# Tuning a nanobody against a bacterial YlxP-like protein

The target, a bacterial YlxP-like protein: MVLGVLTVEYRLHGNDSLKGKRRIANSLKQKVRNTFNVAIAEVETEDSLTMLRLAVVSVSNSHQHLQSRLDKCLAMMEAVCPEEMVYSDIEIFAAD

The starting nanobody (VHH): QLQLVESGGGLVQPGGSLRLSCEASGFTSDTFLMMWYRQAPGKQRELVAFIDSDGNIYYADSVKGRFTISRDNAKNTVYLQMNSLRPEDTAIYYCAKFLSRSSGGESYWGKGTPVTVSS

The predicted pose of the binder on its target:
């Protein structure tokens, strides 16, 4: 069994309110959840107006399938969000 | 060598339909993600729809319910069926294919096929 974490961080150019940030974040989280079998949440940046860090988590019996799912999820997040992605990382852990 | 060739664009009246095709050549294995983008004059490129190797599908809100993406693996072809077309759907439509970043992270784009919706 393997666990995987995709971490991404966006810089929100021109955003000046938490309400505006939450609209961006909630739209992106909904698109990801509706498309892939993953869990997603904001981490570490909840009080920032200009940064949005999201973590995506999934599980599989196959390292290759999990890597593929998280790669596709990253590609979608880049494609559907116009904000600048400044960081991305995928880590997969054995949990046997 | 991977190539993507779009076809099926043209001029159509509002309310009409078009079917776009994207034929992929040079593929020896399954693809991770196939996408349709569009770019209207003076606008930024917009993701319209995608389909992946597991059959996960995404539609932009502006086209949901009117457009259908599908794939024929035997023909290495992805389709975009566009119904109930509106003038705001006028754009150059691009097919794109994304490979896994863990496998080298390459993307491939077609040259685009123009679609004009006008009375």
């Amino acid at each position: 069994m393997v666990l995987g974490v995709l971490t991404v961080e966006y810089r929100l150019h021109g955003n000046d309110s938490l309400k505006g940030k939450r609209r961006i974040a909630n739209s992106l989280k909904q698109k990801v959840r509706n498309t892939f079998n993953v869990a997603i949440a904001e981490v570490e940046t909840e009080d920032s107006l200009t940064m949005l860090r999201l973590a995506v988590v999934s599980v599989s019996n196959s390292h290759q399938h999990l890597q593929s799912r998280l790669d596709k999820c990253l590609a979608m997040m880049e494609a559907v969000c116009p904000e600048e992605m400044v960081y991305s990382d995928i880590e997969i852990f054995a949990a046997d | 060598q991977l190539q993507l060739v779009e076809s099926g664009g043209g001029l159509v009246q509002p309310g009409g339909s078009l079917r776009l095709s994207c034929e992929a050549s040079g593929f020896t294995s399954d693809t991770f993600l196939m996408m349709w983008y569009r770019q209207a004059p003076g606008k930024q490129r917009e993701l319209v729809a995608f389909i992946d190797s597991d059959g996960n599908i995404y539609y932009a809100d502006s086209v949901k319910g009117r457009f259908t993406i599908s794939r024929d693996n035997a023909k290495n072809t992805v389709y975009l069926q566009m119904n109930s077309l509106r003038p705001e759907d006028t754009a150059i439509y691009y097919c794109a294919k994304f490979l896994s970043r863990s496998s080298g992270g390459e993307s491939y784009w077609g040259k685009g096929t123009p679609v004009t919706v006008s009375s």

The site is mostly helical. Target Lys72 offers a positive charge, with Ser68 and Asp71 nearby, while Thr35, Phe36, Ala75, Met76, Ala79 and Val80 form a largely nonpolar surface.

Every structure and binding effect here is computed by a predictive model, not measured. Numbering runs sequentially along each chain, with no antibody scheme, and all substitutions are in the binder. "The parent" means the best design so far.

## 1. Ser53Thr

Ser53, in CDR2, hydrogen-bonds to target Lys72. With threonine there, the predicted grip on the target loosens. The model finds no reliable binding arrangement, so crowding by the added methyl group is only a guess. Serine stays.

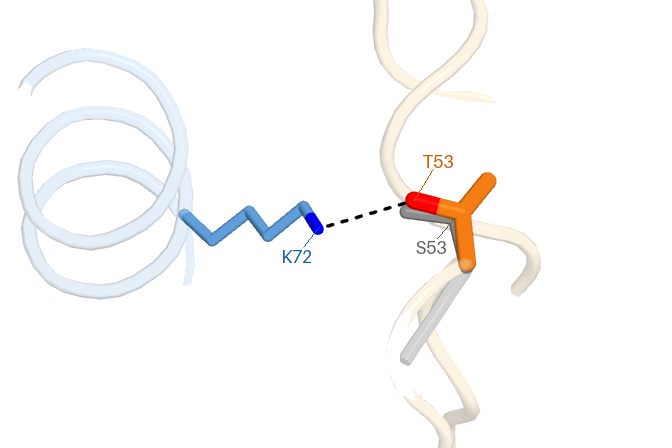
Ser53Thr beside target Lys72, with the old side chain gray, the new one orange and the target blue. Dashes in these pictures mark polar contacts in a single prediction; only those that persist from model to model count as bonds in the text.

## 2. Arg101Met

Arg101, in CDR3, rests against target Leu74. In the prediction, the Arg101Met variant seems to bind far less strongly than the parent and cannot be placed with confidence. Methionine preserves a long nonpolar stem, which suggests that arginine's charged tip matters, although the contacts do not show how.

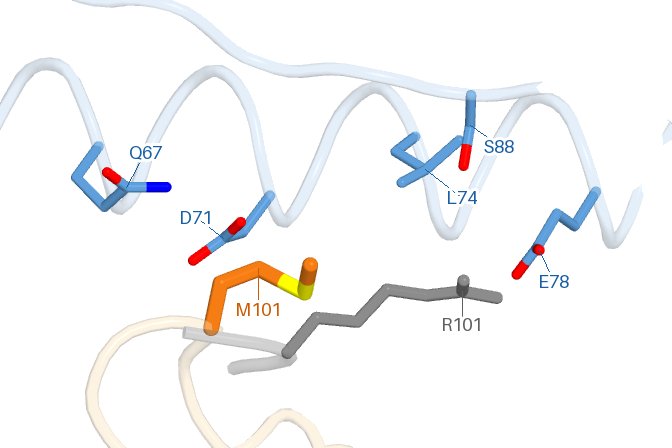
Arg101Met overlaid on the parent's pose, with target Gln67, Asp71, Leu74, Glu78 and Ser88.

## 3. Phe32Tyr

Phe32, in CDR1, only grazes target Lys72. Given Phe32Tyr, the variant is expected to surpass the parent in binding. Tyrosine touches the lysine just as lightly, so the contacts leave the benefit of its hydroxyl unexplained. This design becomes the parent.

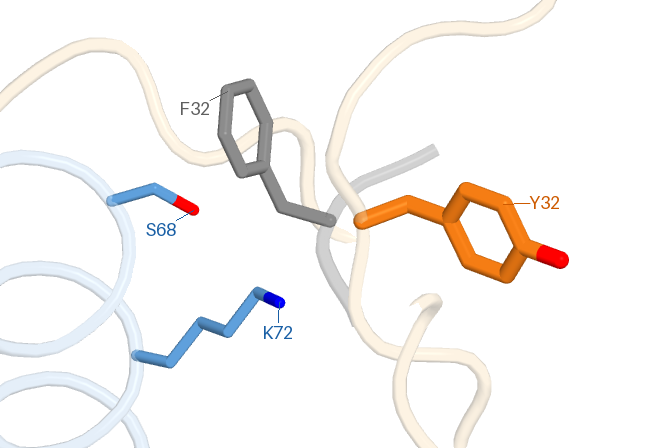
Phe32Tyr with target Ser68 and Lys72.

## 4. Phe98Trp

Phe98, in CDR3, makes no consistent contact with the target. In silico, Phe98Trp should raise affinity substantially. Tryptophan lies against target Asp71, Lys72 and Ala75, and hydrogen bonds appear from binder Thr31 to target Ser68 and from binder Ser100 to target Asp71. The larger ring probably spans a gap that phenylalanine cannot, helping the neighboring loops settle. Trp98 is carried forward.

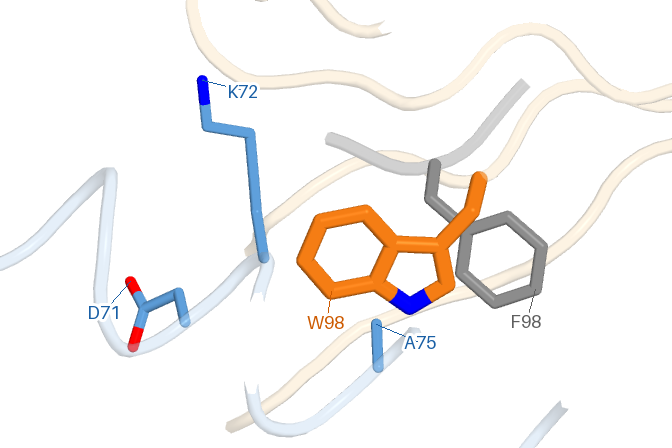
Phe98Trp with target Asp71, Lys72 and Ala75.

## 5. Thr31Glu and Asp54Glu

Thr31, in CDR1, hydrogen-bonds to target Ser68 and sits against both it and Lys72. Binder Asp54, in CDR2, forms a salt bridge with that lysine. According to the structural model, changing both to glutamate sharply decreases binding.

Glu31 keeps the contacts with target Ser68 and gains a salt bridge to Lys72, but binder Glu54 loses its bridge and merely brushes target Arg69 and Lys72. The longer acid may fit poorly at position 54, though neither substitution is tested alone. Both are dropped.

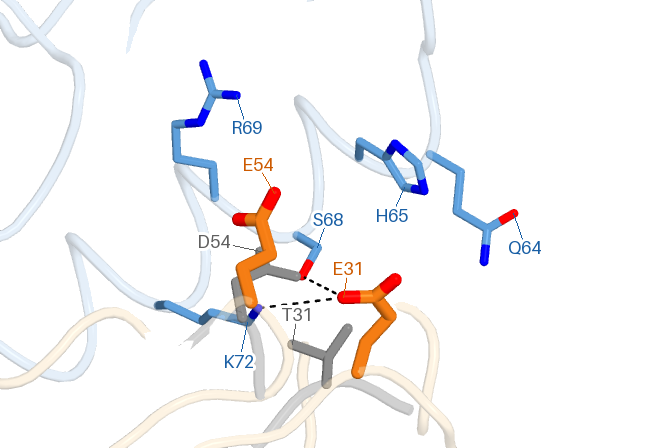
Thr31Glu and Asp54Glu with target Gln64, His65, Ser68, Arg69 and Lys72.

## 6. Tyr58Gln and Trp98Phe

Tyr58, in CDR2, lies across target Lys31, Met76 and Val80, while binder Trp98 covers target Asp71, Lys72 and Ala75. Owing to these substitutions, the modelled complex weakens greatly, and no trustworthy pose emerges. Restoring Phe98 presumably gives up the gain of design 4, but this pair cannot reveal the share due to Gln58.

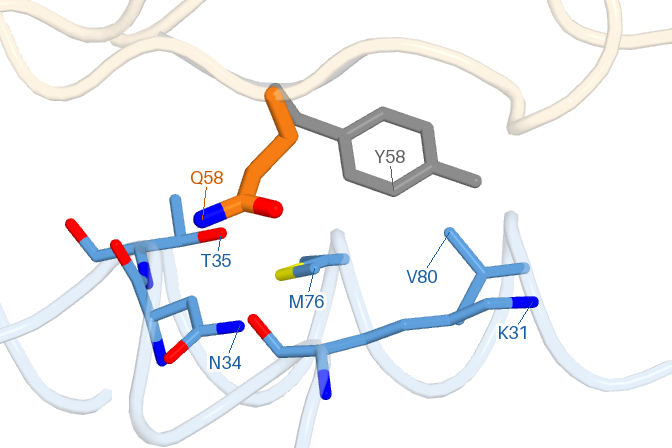
Tyr58Gln overlaid on the parent's pose, with target Lys31, Asn34, Thr35, Met76 and Val80.

## 7. Tyr32Phe

Tyr32, which skims target Lys72, reverts to phenylalanine, now with Trp98 present. The variant's computed grip loosens dramatically. Phe32 still skims the lysine, but binder Thr31 loses its hydrogen bond to target Ser68 and its packing against Lys72. The hydroxyl may therefore act indirectly, by helping to position CDR1. Tyr32 stays.

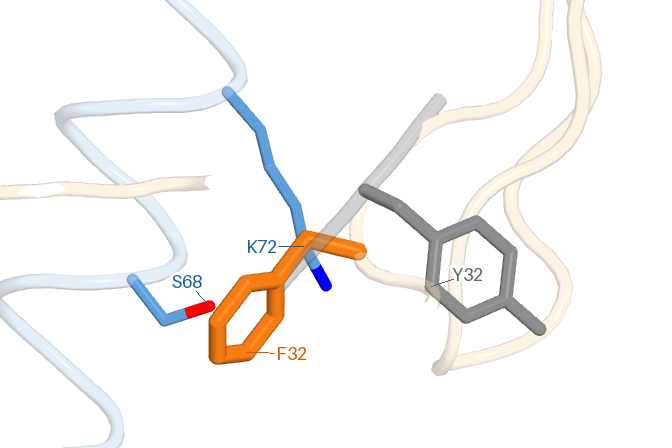
Tyr32Phe with target Ser68 and Lys72.

## 8. Leu33Glu

Leu33, in CDR1, leans on target Lys72. The modelled Leu33Glu variant appears to bind much less strongly than the parent, with no dependable pose. An acid near a lysine can be favorable, but lysine also has a hydrocarbon stem. Leucine probably suits that stem, whereas a partly buried carboxylate would pay for shedding its water.

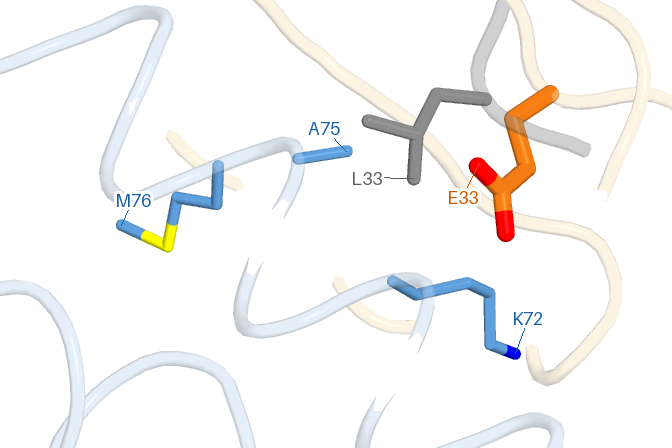
Leu33Glu overlaid on the parent's pose, with target Lys72, Ala75 and Met76.

## 9. Ser53Arg

Here arginine replaces the serine that hydrogen-bonds to target Lys72. Given Ser53Arg, the variant is expected to fall short of the parent in binding. Arginine finds no lasting partner, binder Thr31 stops packing against target Ser68 and Lys72, and binder Trp98 also comes off that lysine. Charge repulsion and added bulk are plausible causes.

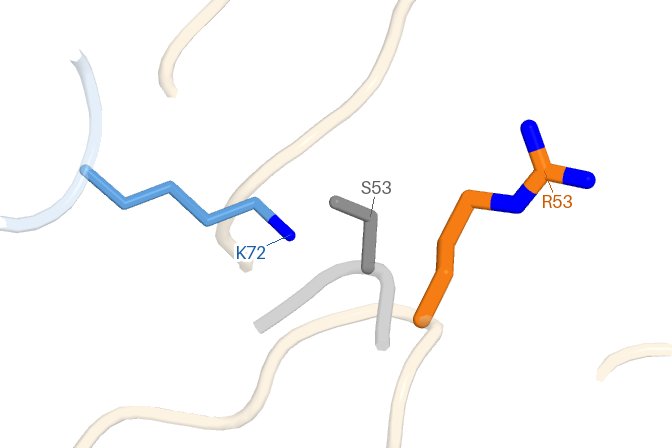
Ser53Arg with target Lys72.

## 10. Trp98Val

Trp98 spans target Asp71, Lys72 and Ala75. In silico, Trp98Val should lower affinity steeply. Valine only just reaches target Ala75, and binder Thr31 loses its hold on target Ser68 and Lys72. Binder Met35 gains contact with target Ala79, apparently without compensating. Like phenylalanine, valine seems too small for this space.

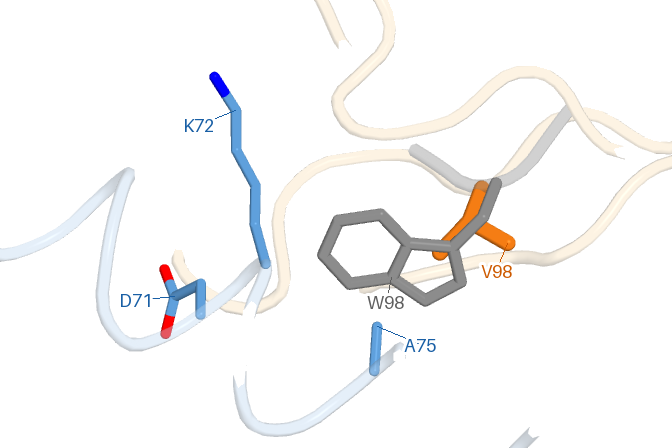
Trp98Val with target Asp71, Lys72 and Ala75.

## 11. Ser100Phe

Ser100, in CDR3, hydrogen-bonds to target Asp71. According to the structural model, Ser100Phe greatly decreases binding. The ring settles against target Asp71, Lys72 and Ala75, but the hydrogen bond is gone and binder Trp98 loses contact with Asp71. Binder Thr31 also gives up its bond to target Ser68 and its packing on Lys72. The new ring may compete with the tryptophan for the same surface.

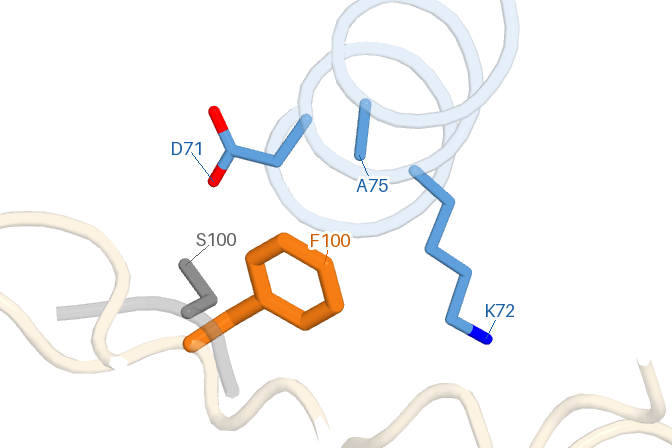
Ser100Phe with target Asp71, Lys72 and Ala75.

## 12. Ser100Thr

The same serine, bonded to target Asp71, now gains a methyl group. Owing to Ser100Thr, the predicted complex weakens severely. Threonine has a hydroxyl too, yet makes only glancing contact with the aspartate. Its branching may prevent the geometry that the hydrogen bond needs. Design 4 remains the parent.

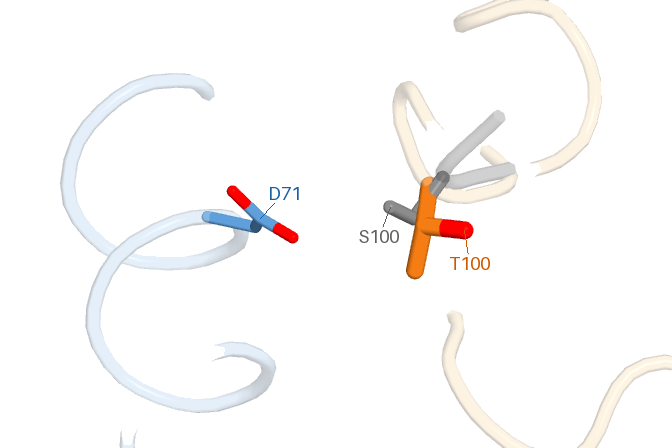
Ser100Thr with target Asp71.

## 13. Ser53Asp and Leu99Val

Ser53 hydrogen-bonds to target Lys72, while binder Leu99, in CDR3, has no persistent target contact. With both substitutions, the predicted grip tightens.

Asp53 packs against the lysine and forms a salt bridge with it, alongside binder Asp52 and Asp54. Val99 remains without a steady partner. Charge complementarity is the likelier explanation and fits the arginine result, but an indirect effect of Val99 cannot be excluded. Both substitutions pass into the new parent.

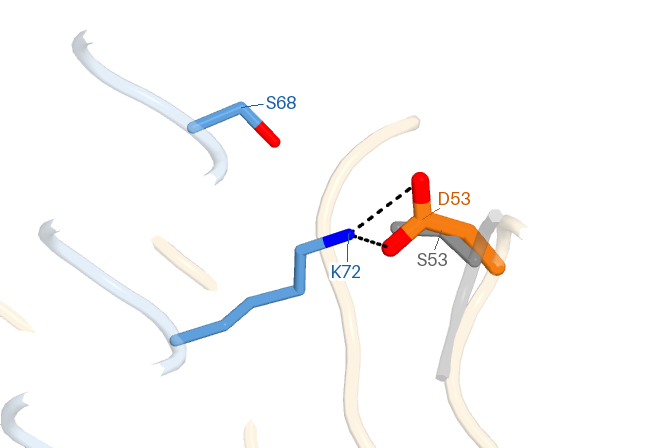
Ser53Asp with target Ser68 and Lys72.

## 14. Tyr58Trp

Tyr58 contacts target Lys31, Met76 and Val80. In the model, the Tyr58Trp variant seems to bind less strongly than the parent. Tryptophan touches the same residues, so the contacts offer no explanation. Perhaps the larger ring fits less neatly, or the hydroxyl is missed.

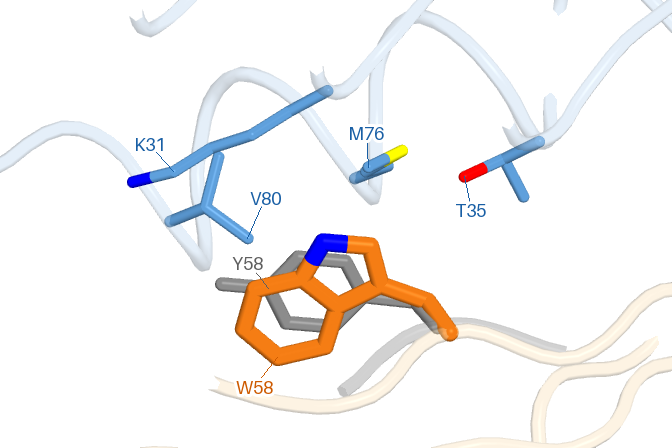
Tyr58Trp with target Lys31, Thr35, Met76 and Val80.

## 15. Thr31Pro

Thr31 hydrogen-bonds to target Ser68 and nestles against it and Lys72. Given Thr31Pro, the variant is expected to roughly equal the parent in binding. Proline retains only the packing on Ser68. Either its rigidity offsets the losses, or those contacts are worth little and their disappearance in earlier designs signals a wider shift. The parent keeps threonine.

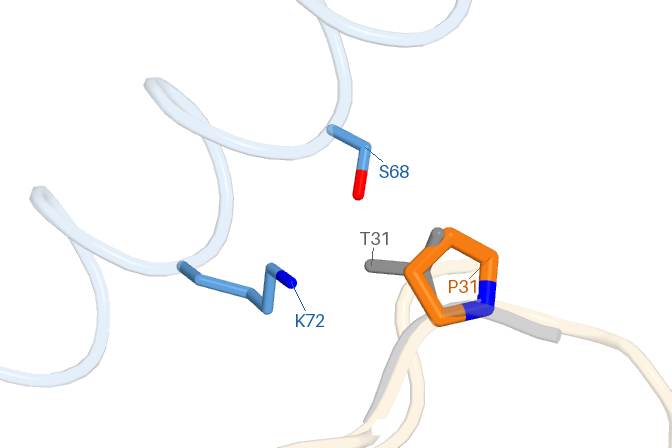
Thr31Pro with target Ser68 and Lys72.

## 16. Asn56Met

Asn56, in CDR2, rests on target Phe36, a loop residue. In silico, Asn56Met should lower affinity considerably. Methionine reaches target Thr35 as well as Phe36, but binder Thr31 loses its contacts with target Ser68 and Lys72. The longer side chain may buy local contact by nudging the whole nanobody out of position.

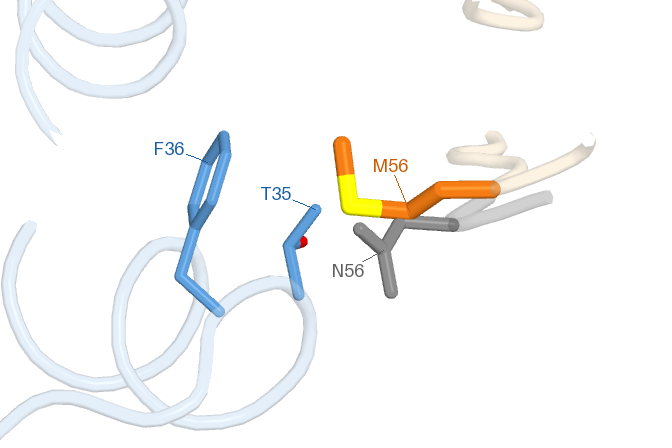
Asn56Met with target Thr35 and Phe36.

## 17. Asp52Trp

Asp52, in CDR2, presses against target Lys72 and forms a salt bridge with it. According to the structural model, Asp52Trp decreases binding drastically. No convincing pose remains, probably because the substitution both removes a charge partner and forces a large ring into a small space.

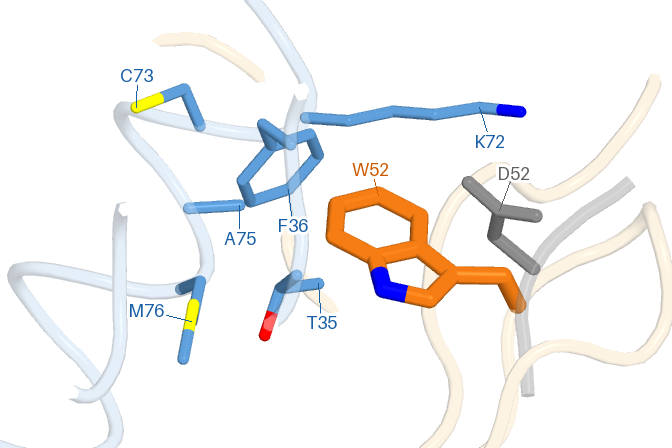
Asp52Trp with target Thr35, Phe36, Lys72, Cys73, Ala75 and Met76.

## 18. Tyr58Gln

Tyr58, which covers target Lys31, Met76 and Val80, now becomes glutamine with no accompanying change. Owing to Tyr58Gln, the computed complex weakens greatly. Glutamine trades that packing for a hydrogen bond to target Thr35. Binder Leu47 gains contact with target Val80, but binder Phe50 and Asn56 both leave target Phe36. The polar bond seems a poor replacement for an aromatic face, and Tyr58 stays.

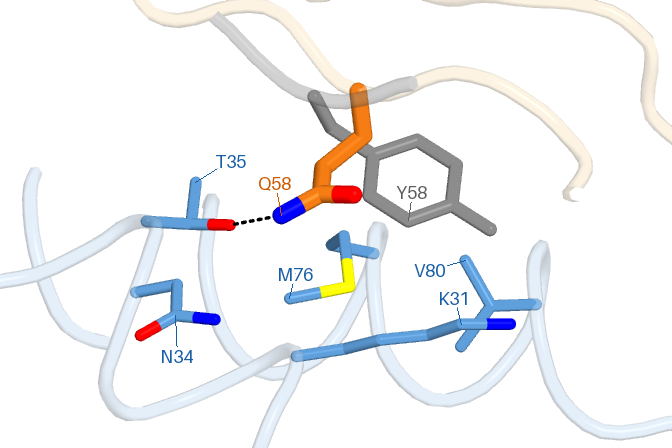
Tyr58Gln with target Lys31, Asn34, Thr35, Met76 and Val80.

## The resulting nanobody

Design 13 is the best overall. It carries Phe32Tyr, Ser53Asp, Phe98Trp and Leu99Val, has a confidently modelled interface, and is predicted to bind far better than the start.

Its sequence: QLQLVESGGGLVQPGGSLRLSCEASGFTSDTYLMMWYRQAPGKQRELVAFIDDDGNIYYADSVKGRFTISRDNAKNTVYLQMNSLRPEDTAIYYCAKWVSRSSGGESYWGKGTPVTVSS

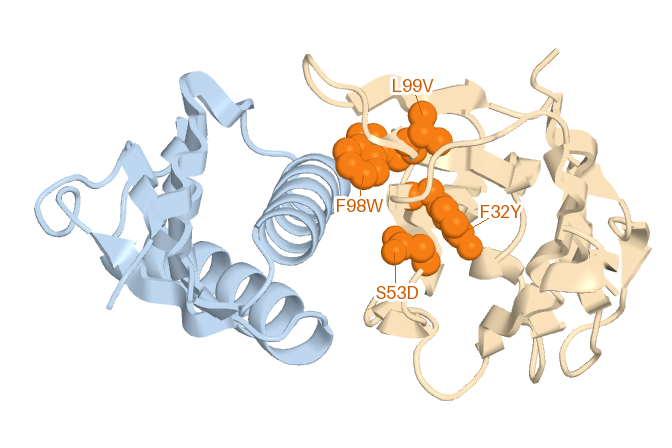
The final complex, with the target pale blue, the binder pale orange and the side chains that differ from the start as orange spheres.

## What this target wants from a binder

The predictions favor surrounding target Lys72, with short acids at binder positions 52, 53 and 54 for its charge, and binder Leu33 and Trp98 packed against it. The evidence for Asp53 and Asp54 comes from paired substitutions, so it is less direct. Position 98 does best with tryptophan's broad ring, and position 100 with a small serine bonded to target Asp71.

On the nonpolar surface around target Phe36, Met76 and Val80, the favored binder uses Phe50, a compact Asn56 and Tyr58, which outperforms both tryptophan and glutamine. Binder Tyr32 and Arg101 are worth keeping despite little direct contact in the final model, while position 31 tolerates proline.

The predictions argue against a positive charge or threonine at binder position 53, an acid at 33, a smaller residue at 98, and extra bulk at 52, 56 or 100. They also discourage gaining a local contact at the cost of the fit elsewhere.